How does an antibody grip a surface where hydrophobic side chains lie among charges and exposed backbone? It must cover the greasy patches without stranding polar groups away from water. That is the problem posed by this site on the glucitol operon activator protein of Escherichia coli. All structures and outcomes here are computed predictions, not laboratory measurements.

Target sequence: MVSALITVAVIAWCAQLALGGWQISRFNRAFDTLCQQGRVGVGRSSGRFKPRVVVAIALDDQQRIVDTLFMKGLTVFARPQKIPAITGMHAGDLQPDVIFPHDPLSQNALSLALKLKRG

Starting antibody Fv: VH: QVQLQQSGPRLVRPSQTLSLTCAISGDSINKPLVAWSWIRQSPSRGLEWLGRTYLLRRWLNDYAVSVKSRITVNPDTSRNQFTLQLNSVTPEDTALYYCARIELPVTPDDPLEEYWGQGTLVTVSS VL: QSALTQPASVSGSPGQSITISCTGTSSNIGRFDEISWYQQHPDKAPKVLLYEVSKRPSGVSSRFSGSKSGNTASLTISGLQAEDQADYHCSSLSSGYEYVFGGGTKLTVL

A model of the two together, with the target as the first chain:
Amino acid sequence: MVSALITVAVIAWCAQLALGGWQISRFNRAFDTLCQQGRVGVGRSSGRFKPRVVVAIALDDQQRIVDTLFMKGLTVFARPQKIPAITGMHAGDLQPDVIFPHDPLSQNALSLALKLKRG
Amino acid sequence: QVQLQQSGPRLVRPSQTLSLTCAISGDSINKPLVAWSWIRQSPSRGLEWLGRTYLLRRWLNDYAVSVKSRITVNPDTSRNQFTLQLNSVTPEDTALYYCARIELPVTPDDPLEEYWGQGTLVTVSS
Amino acid sequence: QSALTQPASVSGSPGQSITISCTGTSSNIGRFDEISWYQQHPDKAPKVLLYEVSKRPSGVSSRFSGSKSGNTASLTISGLQAEDQADYHCSSLSSGYEYVFGGGTKLTVL
């Protein structure tokens, strides 16, 4: 009884570590693809007991958004996505509160991504 | 529901300005993240995207490279409509012109709605 | 000459599946996922079937599916019906931050 419970807990813990590693690997591959396309700004936002949000944007020489990376979630199952609405827009014209009108964490992550792209 | 009603002249002389209007019913033009777009279609070139206007904090425009020097797309919030102006037209600008309301999805999973006008055939000829 | 290459025509029998290709370059289809497919019946405006490669708007049949590989996007229509006879157009965002279209494909249902 006790050894069976310990065995199940160890298996569950190892599975959680593997899923987390797989998620990080997927993010890193998406981020590397983003970096190949231009200057990249990254913003992270989290709140106590709230989803974590990562926003990355790639800019060309004219400050237009060529590609995006968006990941939001509470768990290791969150997957990288794109923000299609802003691709091709000029970074200086973006308004995070208009892009994410009811999502303060995503607004903050995008705001940070717009500020931190010095490179 | 949402409908786009086009109007404007059907014959334009070369070197003049082509002006078309797209009136919106069932929705407001004063909406963020909606691309108010113009697309034309000809037998020789098929569909061609011309440009769009859209609202963030202010009204912004994107235009196709081929017409960028000649095109203007303007919103008219008081009349709930938007316009196309294409300057210095040639017979190659003869086409069926469409206006369209195209929502800009924030994520790939967001639903997209697109509405097109009925089309206006514009002939550019002497 | 269209920026995206589509076959001029395709045909199929009712109940079959057909695929329409749309080939671009690394400057459009190979770079961006902003790829759409439109259905156009005679004397009608185009109607969006797919956006973002494979997403269907509300009211579009699940018989329409999309994919891309490299510089080529594909529209697949399963279970062909007579009403599917129309012109089909692809579009993609391009590096000039404009949208480009294919030349169109006429689908004939036999």
């Amino acid at each position: 009884m006790v050894s069976a419970l310990i065995t199940v807990a160890v298996i569950a813990w190892c599975a959680q570590l593997a899923l987390g590693g797989w998620q990080i690997s997927r993010f890193n591959r998406a981020f590397d693809t983003l970096c190949q396309q231009g200057r990249v700004g990254v913003g992270r936002s989290s709140g106590r007991f709230k989803p974590r949000v990562v926003v990355a944007i790639a800019l060309d020489d004219q400050q237009r958004i060529v590609d995006t990376l968006f990941m939001k979630g509470l768990t290791v199952f969150a997957r990288p996505q794109k923000i299609p609405a802003i691709t091709g827009m000029h970074a200086g014209d973006l308004q995070p509160d208009v892009i994410f009108p009811h999502d303060p964490l995503s607004q903050n992550a995008l705001s940070l991504a717009l500020k931190l792209k010095r490179g | 529901q949402v409908q786009l009603q086009q109007s404007g002249p059907r014959l334009v002389r070369p070197s003049q300005t082509l002006s078309l209007t797209c009136a919106i019913s069932g929705d407001s033009i004063n909406k963020p993240l909606v691309a108010w777009s113009w697309i034309r279609q000809s037998p020789s070139r098929g569909l061609e995207w011309l440009g769009r206007t859209y609202l963030l904090r202010r009204w912004l425009n994107d235009y196709a490279v081929s017409v960028k020097s000649r095109i203007t797309v303007n919103p008219d919030t008081s009349r709930n409509q938007f316009t196309l102006q294409l300057n210095s037209v040639t017979p190659e600008d003869t086409a069926l012109y469409y206006c369209a309301r195209i929502e800009l999805p924030v994520t790939p999973d967001d639903p997209l709605e697109e509405y097109w006008g009925q089309g206006t055939l514009v002939t550019v000829s002497s | 000459q269209s920026a995206l290459t589509q076959p001029a025509s395709v045909s199929g029998s009712p109940g079959q599946s057909i695929t329409i290709s749309c080939t671009g370059t690394s400057s459009n289809i190979g770079r961006f996922d902003e790829i759409s497919w439109y259905q156009q019946h005679p004397d009608k405006a185009p109607k969006v079937l797919l956006y973002e490669v494979s997403k269907r708007p509300s009211g579009v049949s699940s018989r329409f599916s999309g994919s891309k590989s490299g510089n080529t996007a594909s529209l697949t229509i399963s279970g062909l019906q007579a009403e599917d006879q129309a012109d089909y157009h692809c579009s993609s965002l391009s590096s000039g931050y404009e949208y480009v279209f294919g030349g169109g494909t006429k689908l004939t249902v036999l």

HC and LC mark the binder's heavy and light chains, and residues without either label belong to the target. Numbering is sequential along each chain. Each mutant is made from, and compared with, the best design so far, called the incumbent.

Problem: What happens when the starting design receives LC D33E and LC Y97M?

Solution: The mutant scores far below it. LC Asp33 only grazes Lys82, whereas LC Tyr97 hydrogen-bonds to Asp60 and lies against Arg64, Val66 and Gly88. Losing the tyrosine seems the likelier cause, but the mutant cannot be placed reliably on the target, and the mutations are not separated.

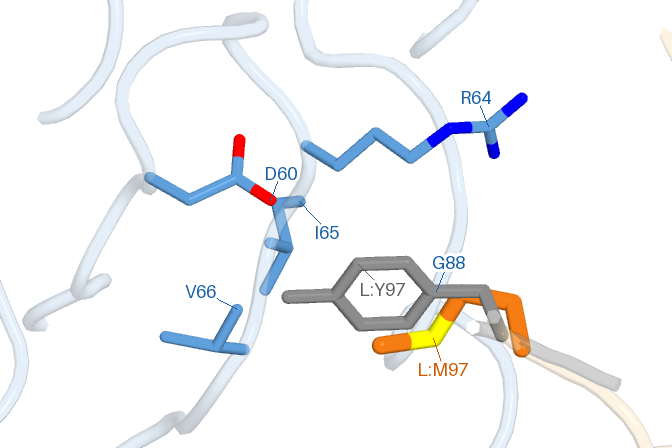
LC Y97M near Asp60, Arg64 and Val66, with the old side chain gray, the new one orange and target residues blue. The close-ups each come from a single predicted structure, whose polar contacts are dashed; the text follows the consensus of the predictions, so the two can differ.

Problem: How does HC Y54K fare together with LC E52W?

Solution: The prediction is about level, and the incumbent stays. HC Tyr54 rests on Met89, which lysine hardly reaches, while LC Trp52 keeps the glutamate's contact with Pro84 and adds Lys82. A loss on one chain may offset a gain on the other.

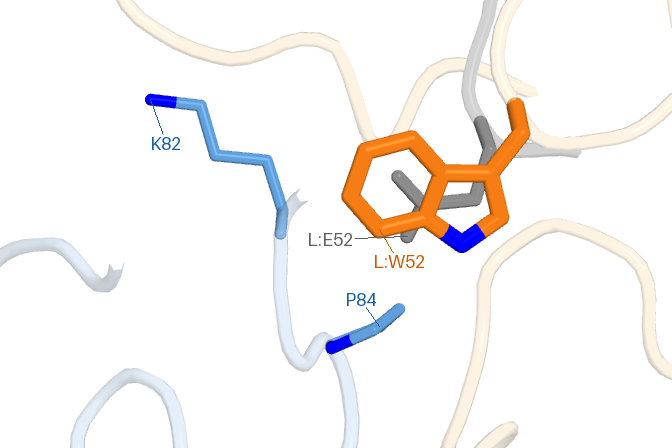
LC E52W beside Lys82 and Pro84.

Problem: What does LC Y97N do alone?

Solution: It is predicted to destabilize the complex. Asparagine hydrogen-bonds to the Gly88 backbone but gives up Asp60, Arg64 and Val66, and the salt bridge from HC Asp62 to Arg64 also disappears. A small amide apparently cannot replace the broad ring at this CDR-L3 position.

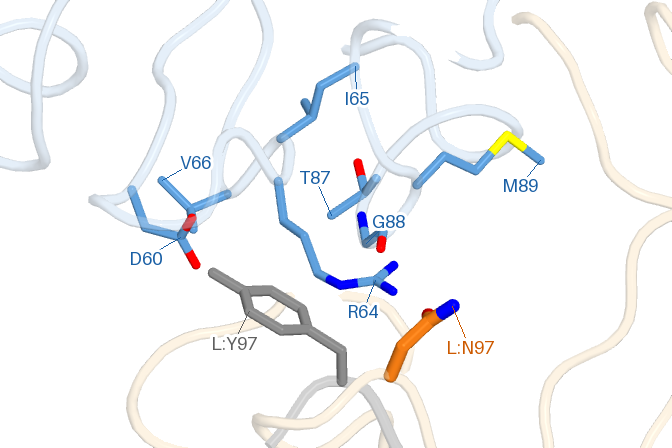
LC Y97N with Asp60, Arg64, Val66 and Gly88.

Problem: In CDR-H2, what follows from HC L60H?

Solution: The mutant ties with the incumbent and is not kept. Histidine sits against Asp93 as leucine does and adds a hydrogen bond to it. That gain may be cancelled elsewhere, since HC Thr107 leaves Phe70 and HC Pro108 leaves Pro84.

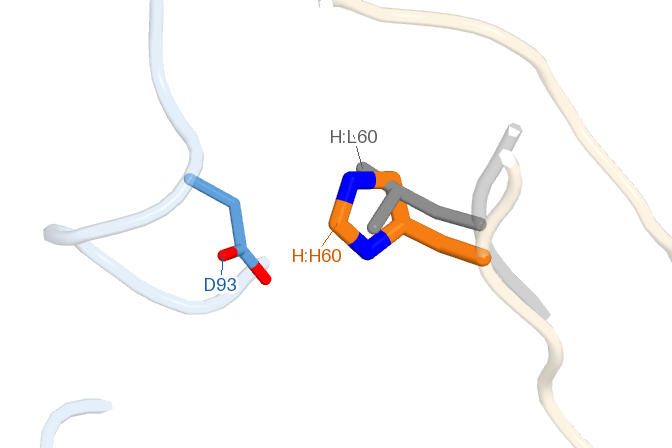
HC L60H beside Asp93.

Problem: Suppose the same loop takes HC L56Q and HC L60V. Which way does the prediction move?

Solution: The modelled interface improves, and this mutant becomes the incumbent. Where HC Leu56 lies against charged Asp93, glutamine contacts Leu94 and hydrogen-bonds to the Gln95 backbone. HC Val60 retains the Asp93 contact, and HC Arg57 trades its hydrogen bond to Gln95 for a backbone-to-backbone bond with Asp93. Better polar pairing plausibly explains the gain, though neither mutation can be credited alone.

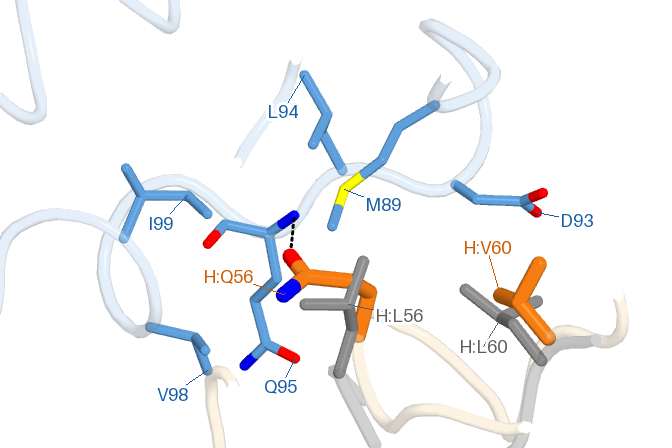
HC L56Q and HC L60V with Asp93, Leu94 and Gln95.

Problem: What comes of pairing HC D109H with LC R31L?

Solution: The pair comes out behind in the prediction. HC residue 109 only brushes Gln81 in either form. LC Leu31 loses the arginine's faint contacts with Gln37 and Val66, and LC Tyr97 slips off Val66. These small changes do not clearly explain the result.

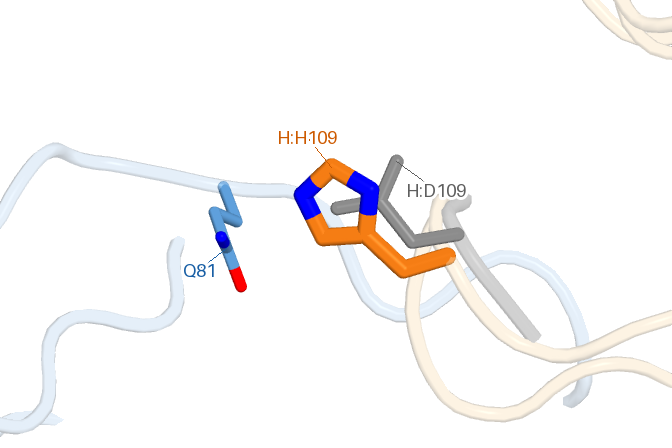
HC D109H near Gln81.

Problem: How does the interface respond to HC R57H?

Solution: It scores about the same, so arginine stays. HC Arg57 bonds to the backbones of Asp93 and Leu94, while histidine bonds to Gln95 and Asp97. HC Gln56 gains packing as CDR-H1 loses its hold on Val98 and Ile99, which suggests an even exchange.

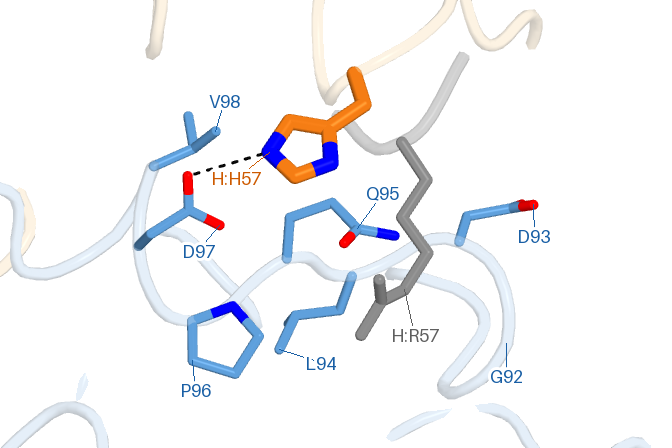
HC R57H with Asp93, Leu94, Gln95 and Asp97.

Problem: In CDR-H1, what is the effect of HC L33V?

Solution: The prediction hardly moves, and the incumbent stands. Valine reaches Ile99 just as leucine does, so either aliphatic side chain seems adequate. Elsewhere, HC Tyr54 gains a hydrogen bond to the His90 backbone while LC Tyr97 loses its bond to Asp60.

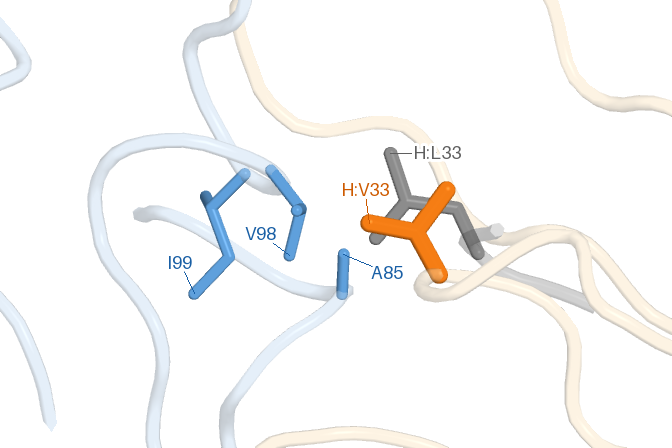
HC L33V near Val98 and Ile99.

Problem: Where does the combination of HC Q56L and HC R57S land?

Solution: It scores below the incumbent. The restored leucine touches Met89 and Asp93, but its side chain cannot bond to the Gln95 backbone. Serine bonds to the Asp93 backbone and touches Gln95, yet lacks the arginine's hold on Leu94. With both positions withdrawn from Leu94, the loop probably fits less snugly.

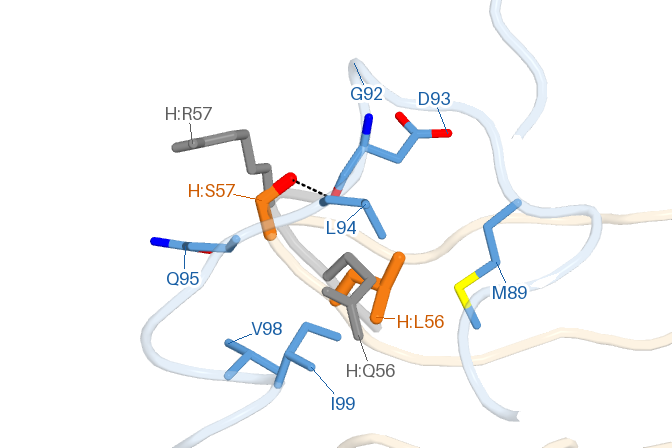
HC Q56L and HC R57S with Met89, Asp93, Leu94 and Gln95.

Problem: What about HC Q56W alongside LC Y97Q?

Solution: The modelled interface deteriorates sharply, leaving no dependable binding geometry to inspect. The mutations replace both the glutamine bonded to the Gln95 backbone and the ring covering Arg64 and Val66. The result fits the earlier losses of LC Tyr97, although the bulk of tryptophan may contribute.

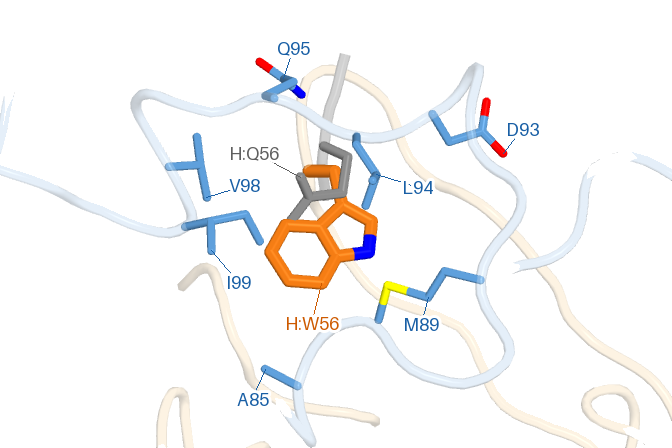
HC Q56W near Met89, Leu94 and Gln95.

Problem: Turning to CDR-H3, what does HC T107L do?

Solution: It is predicted to stabilize the complex and is carried forward. In the incumbent, threonine merely skims Gln81, Lys82 and Pro84, whereas leucine settles against Phe70. A longer, nonpolar side chain is a natural partner for an aromatic ring, and this packing is the likely source of the gain.

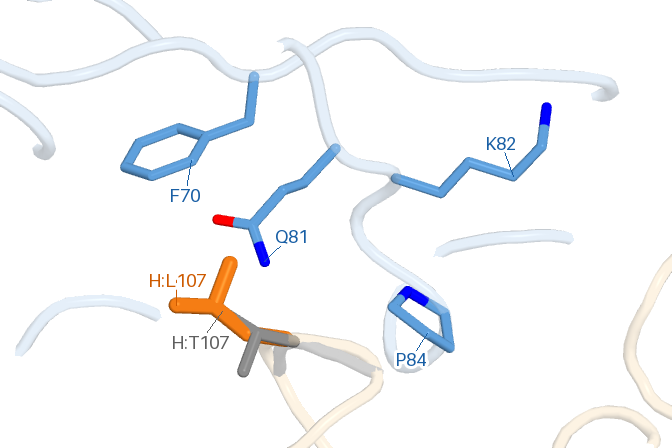
HC T107L with Phe70, Gln81, Lys82 and Pro84.

Problem: How do HC I102T and HC L107E perform together?

Solution: The mutant falls behind in the prediction. HC residue 102 makes no lasting target contact in either form. HC Glu107 leaves Phe70 and forms a salt bridge with Lys72, but also approaches negatively charged Asp103. The bridge may not repay the lost packing and the repulsion, though an indirect effect of HC Thr102 remains possible.

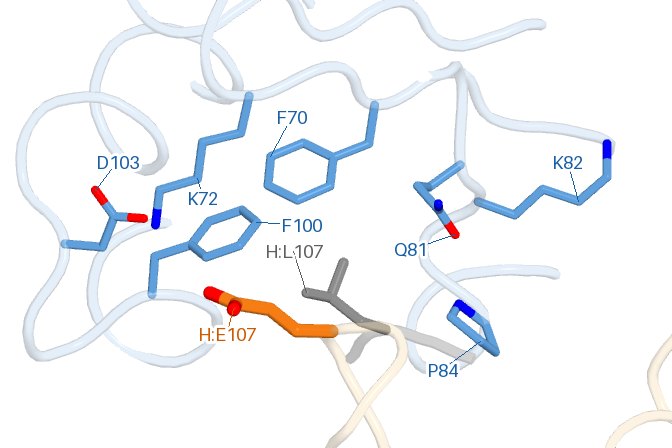
HC L107E with Phe70, Lys72 and Asp103.

Problem: And what does HC L107E do by itself?

Solution: It too scores below the incumbent, so glutamate alone suffices for a setback. It exchanges Phe70 for Phe100 and again sits near Asp103, while HC Leu104 and HC Pro105 lose their contacts with Ala85. An acid seems poorly suited to a spot bordered by aromatic rings and another acid.

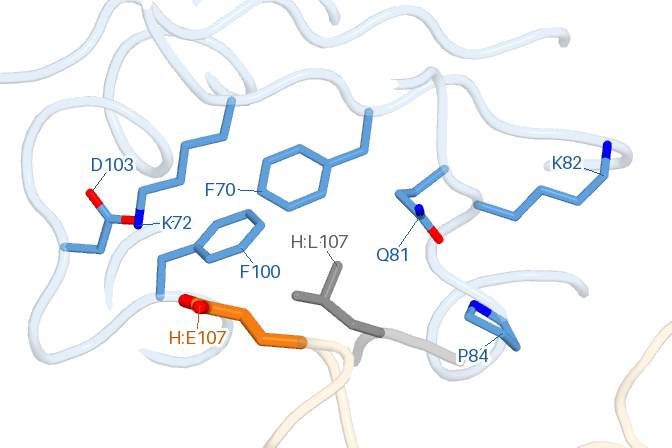
HC L107E with Phe70, Phe100 and Asp103.

Problem: In CDR-L1, what results from LC F32Y with LC E34H?

Solution: The mutant comes out slightly ahead in the prediction and becomes the incumbent. LC Tyr32 rests on Thr87 as phenylalanine does. LC Glu34 scarcely reaches Pro84 and Thr87, but histidine lies against both and hydrogen-bonds to the Pro84 backbone. That closer fit may account for the small gain, although the mutations are tested only as a pair.

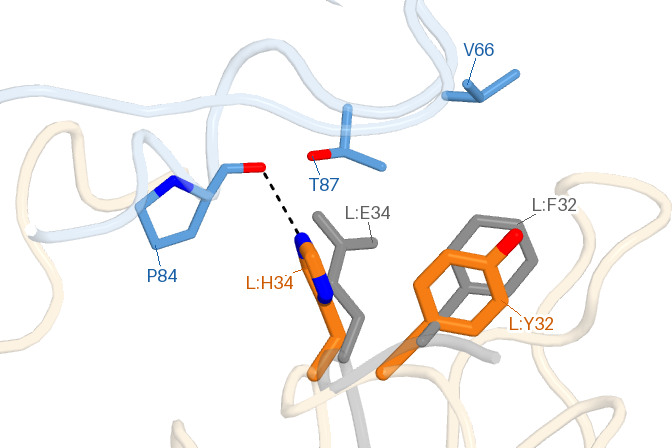
LC E34H and LC F32Y near Pro84 and Thr87.

Problem: What happens with HC R57I and HC D109Y?

Solution: The pair is predicted to destabilize the complex greatly. Isoleucine still touches Asp93 and Gln95 but loses the bonds to the Asp93 and Leu94 backbones. HC Tyr109 finds no steady partner, where aspartate grazes Gln81. The bonds from HC Gln56 to Gln95 and HC Pro105 to Ala85 also vanish, suggesting that both loops are disturbed.

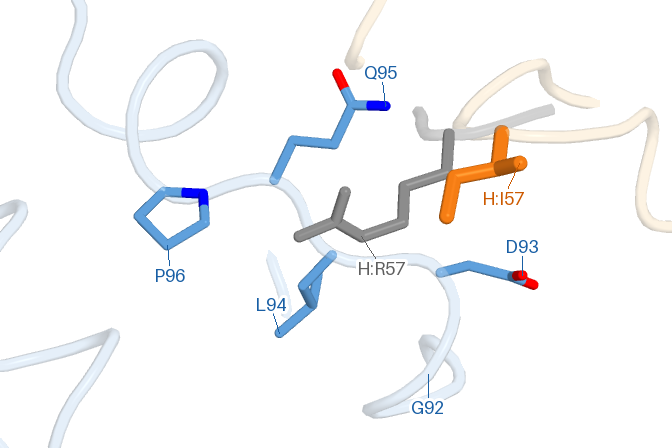
HC R57I with Asp93, Leu94 and Gln95.

The best design overall carries HC L56Q, HC L60V, HC T107L, LC F32Y and LC E34H. It scores far above the start, and its interface is predicted with confidence.

Final sequence: VH: QVQLQQSGPRLVRPSQTLSLTCAISGDSINKPLVAWSWIRQSPSRGLEWLGRTYLQRRWVNDYAVSVKSRITVNPDTSRNQFTLQLNSVTPEDTALYYCARIELPVLPDDPLEEYWGQGTLVTVSS VL: QSALTQPASVSGSPGQSITISCTGTSSNIGRYDHISWYQQHPDKAPKVLLYEVSKRPSGVSSRFSGSKSGNTASLTISGLQAEDQADYHCSSLSSGYEYVFGGGTKLTVL

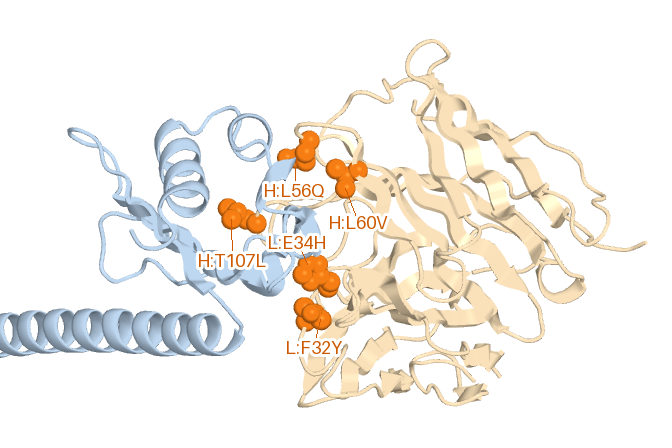
The final complex, with the target pale blue, the binder pale orange and the side chains that differ from the start as orange spheres.

What, then, does this target want? The predictions favor nonpolar side chains on its hydrophobic patches: HC Leu107 on Phe70, HC Val106 on Ile99 and Phe100, and leucine or valine at HC position 33 on Ile99. They also favor keeping LC Tyr97 across Arg64, Val66 and Gly88, since every mutant that replaces it falls behind.

Along the exposed backbone, they favor hydrogen-bonding partners. HC Gln56 and HC Arg57, accompanied by HC Val60, engage the stretch from Asp93 to Gln95, with histidine tolerated at HC position 57. HC Pro105 pairs with Ala85, and LC His34, introduced with LC Tyr32, bonds to Pro84. Salt bridges from HC Arg58 to Asp93 and HC Asp62 to Arg64 appear in both the starting and final models, though neither is tested directly.

The predictions disfavor an acid at HC position 107 and combinations that loosen the hold of CDR-H2 on the target's backbone. A new hydrogen bond or salt bridge is no assurance of a gain when existing packing is given up for it.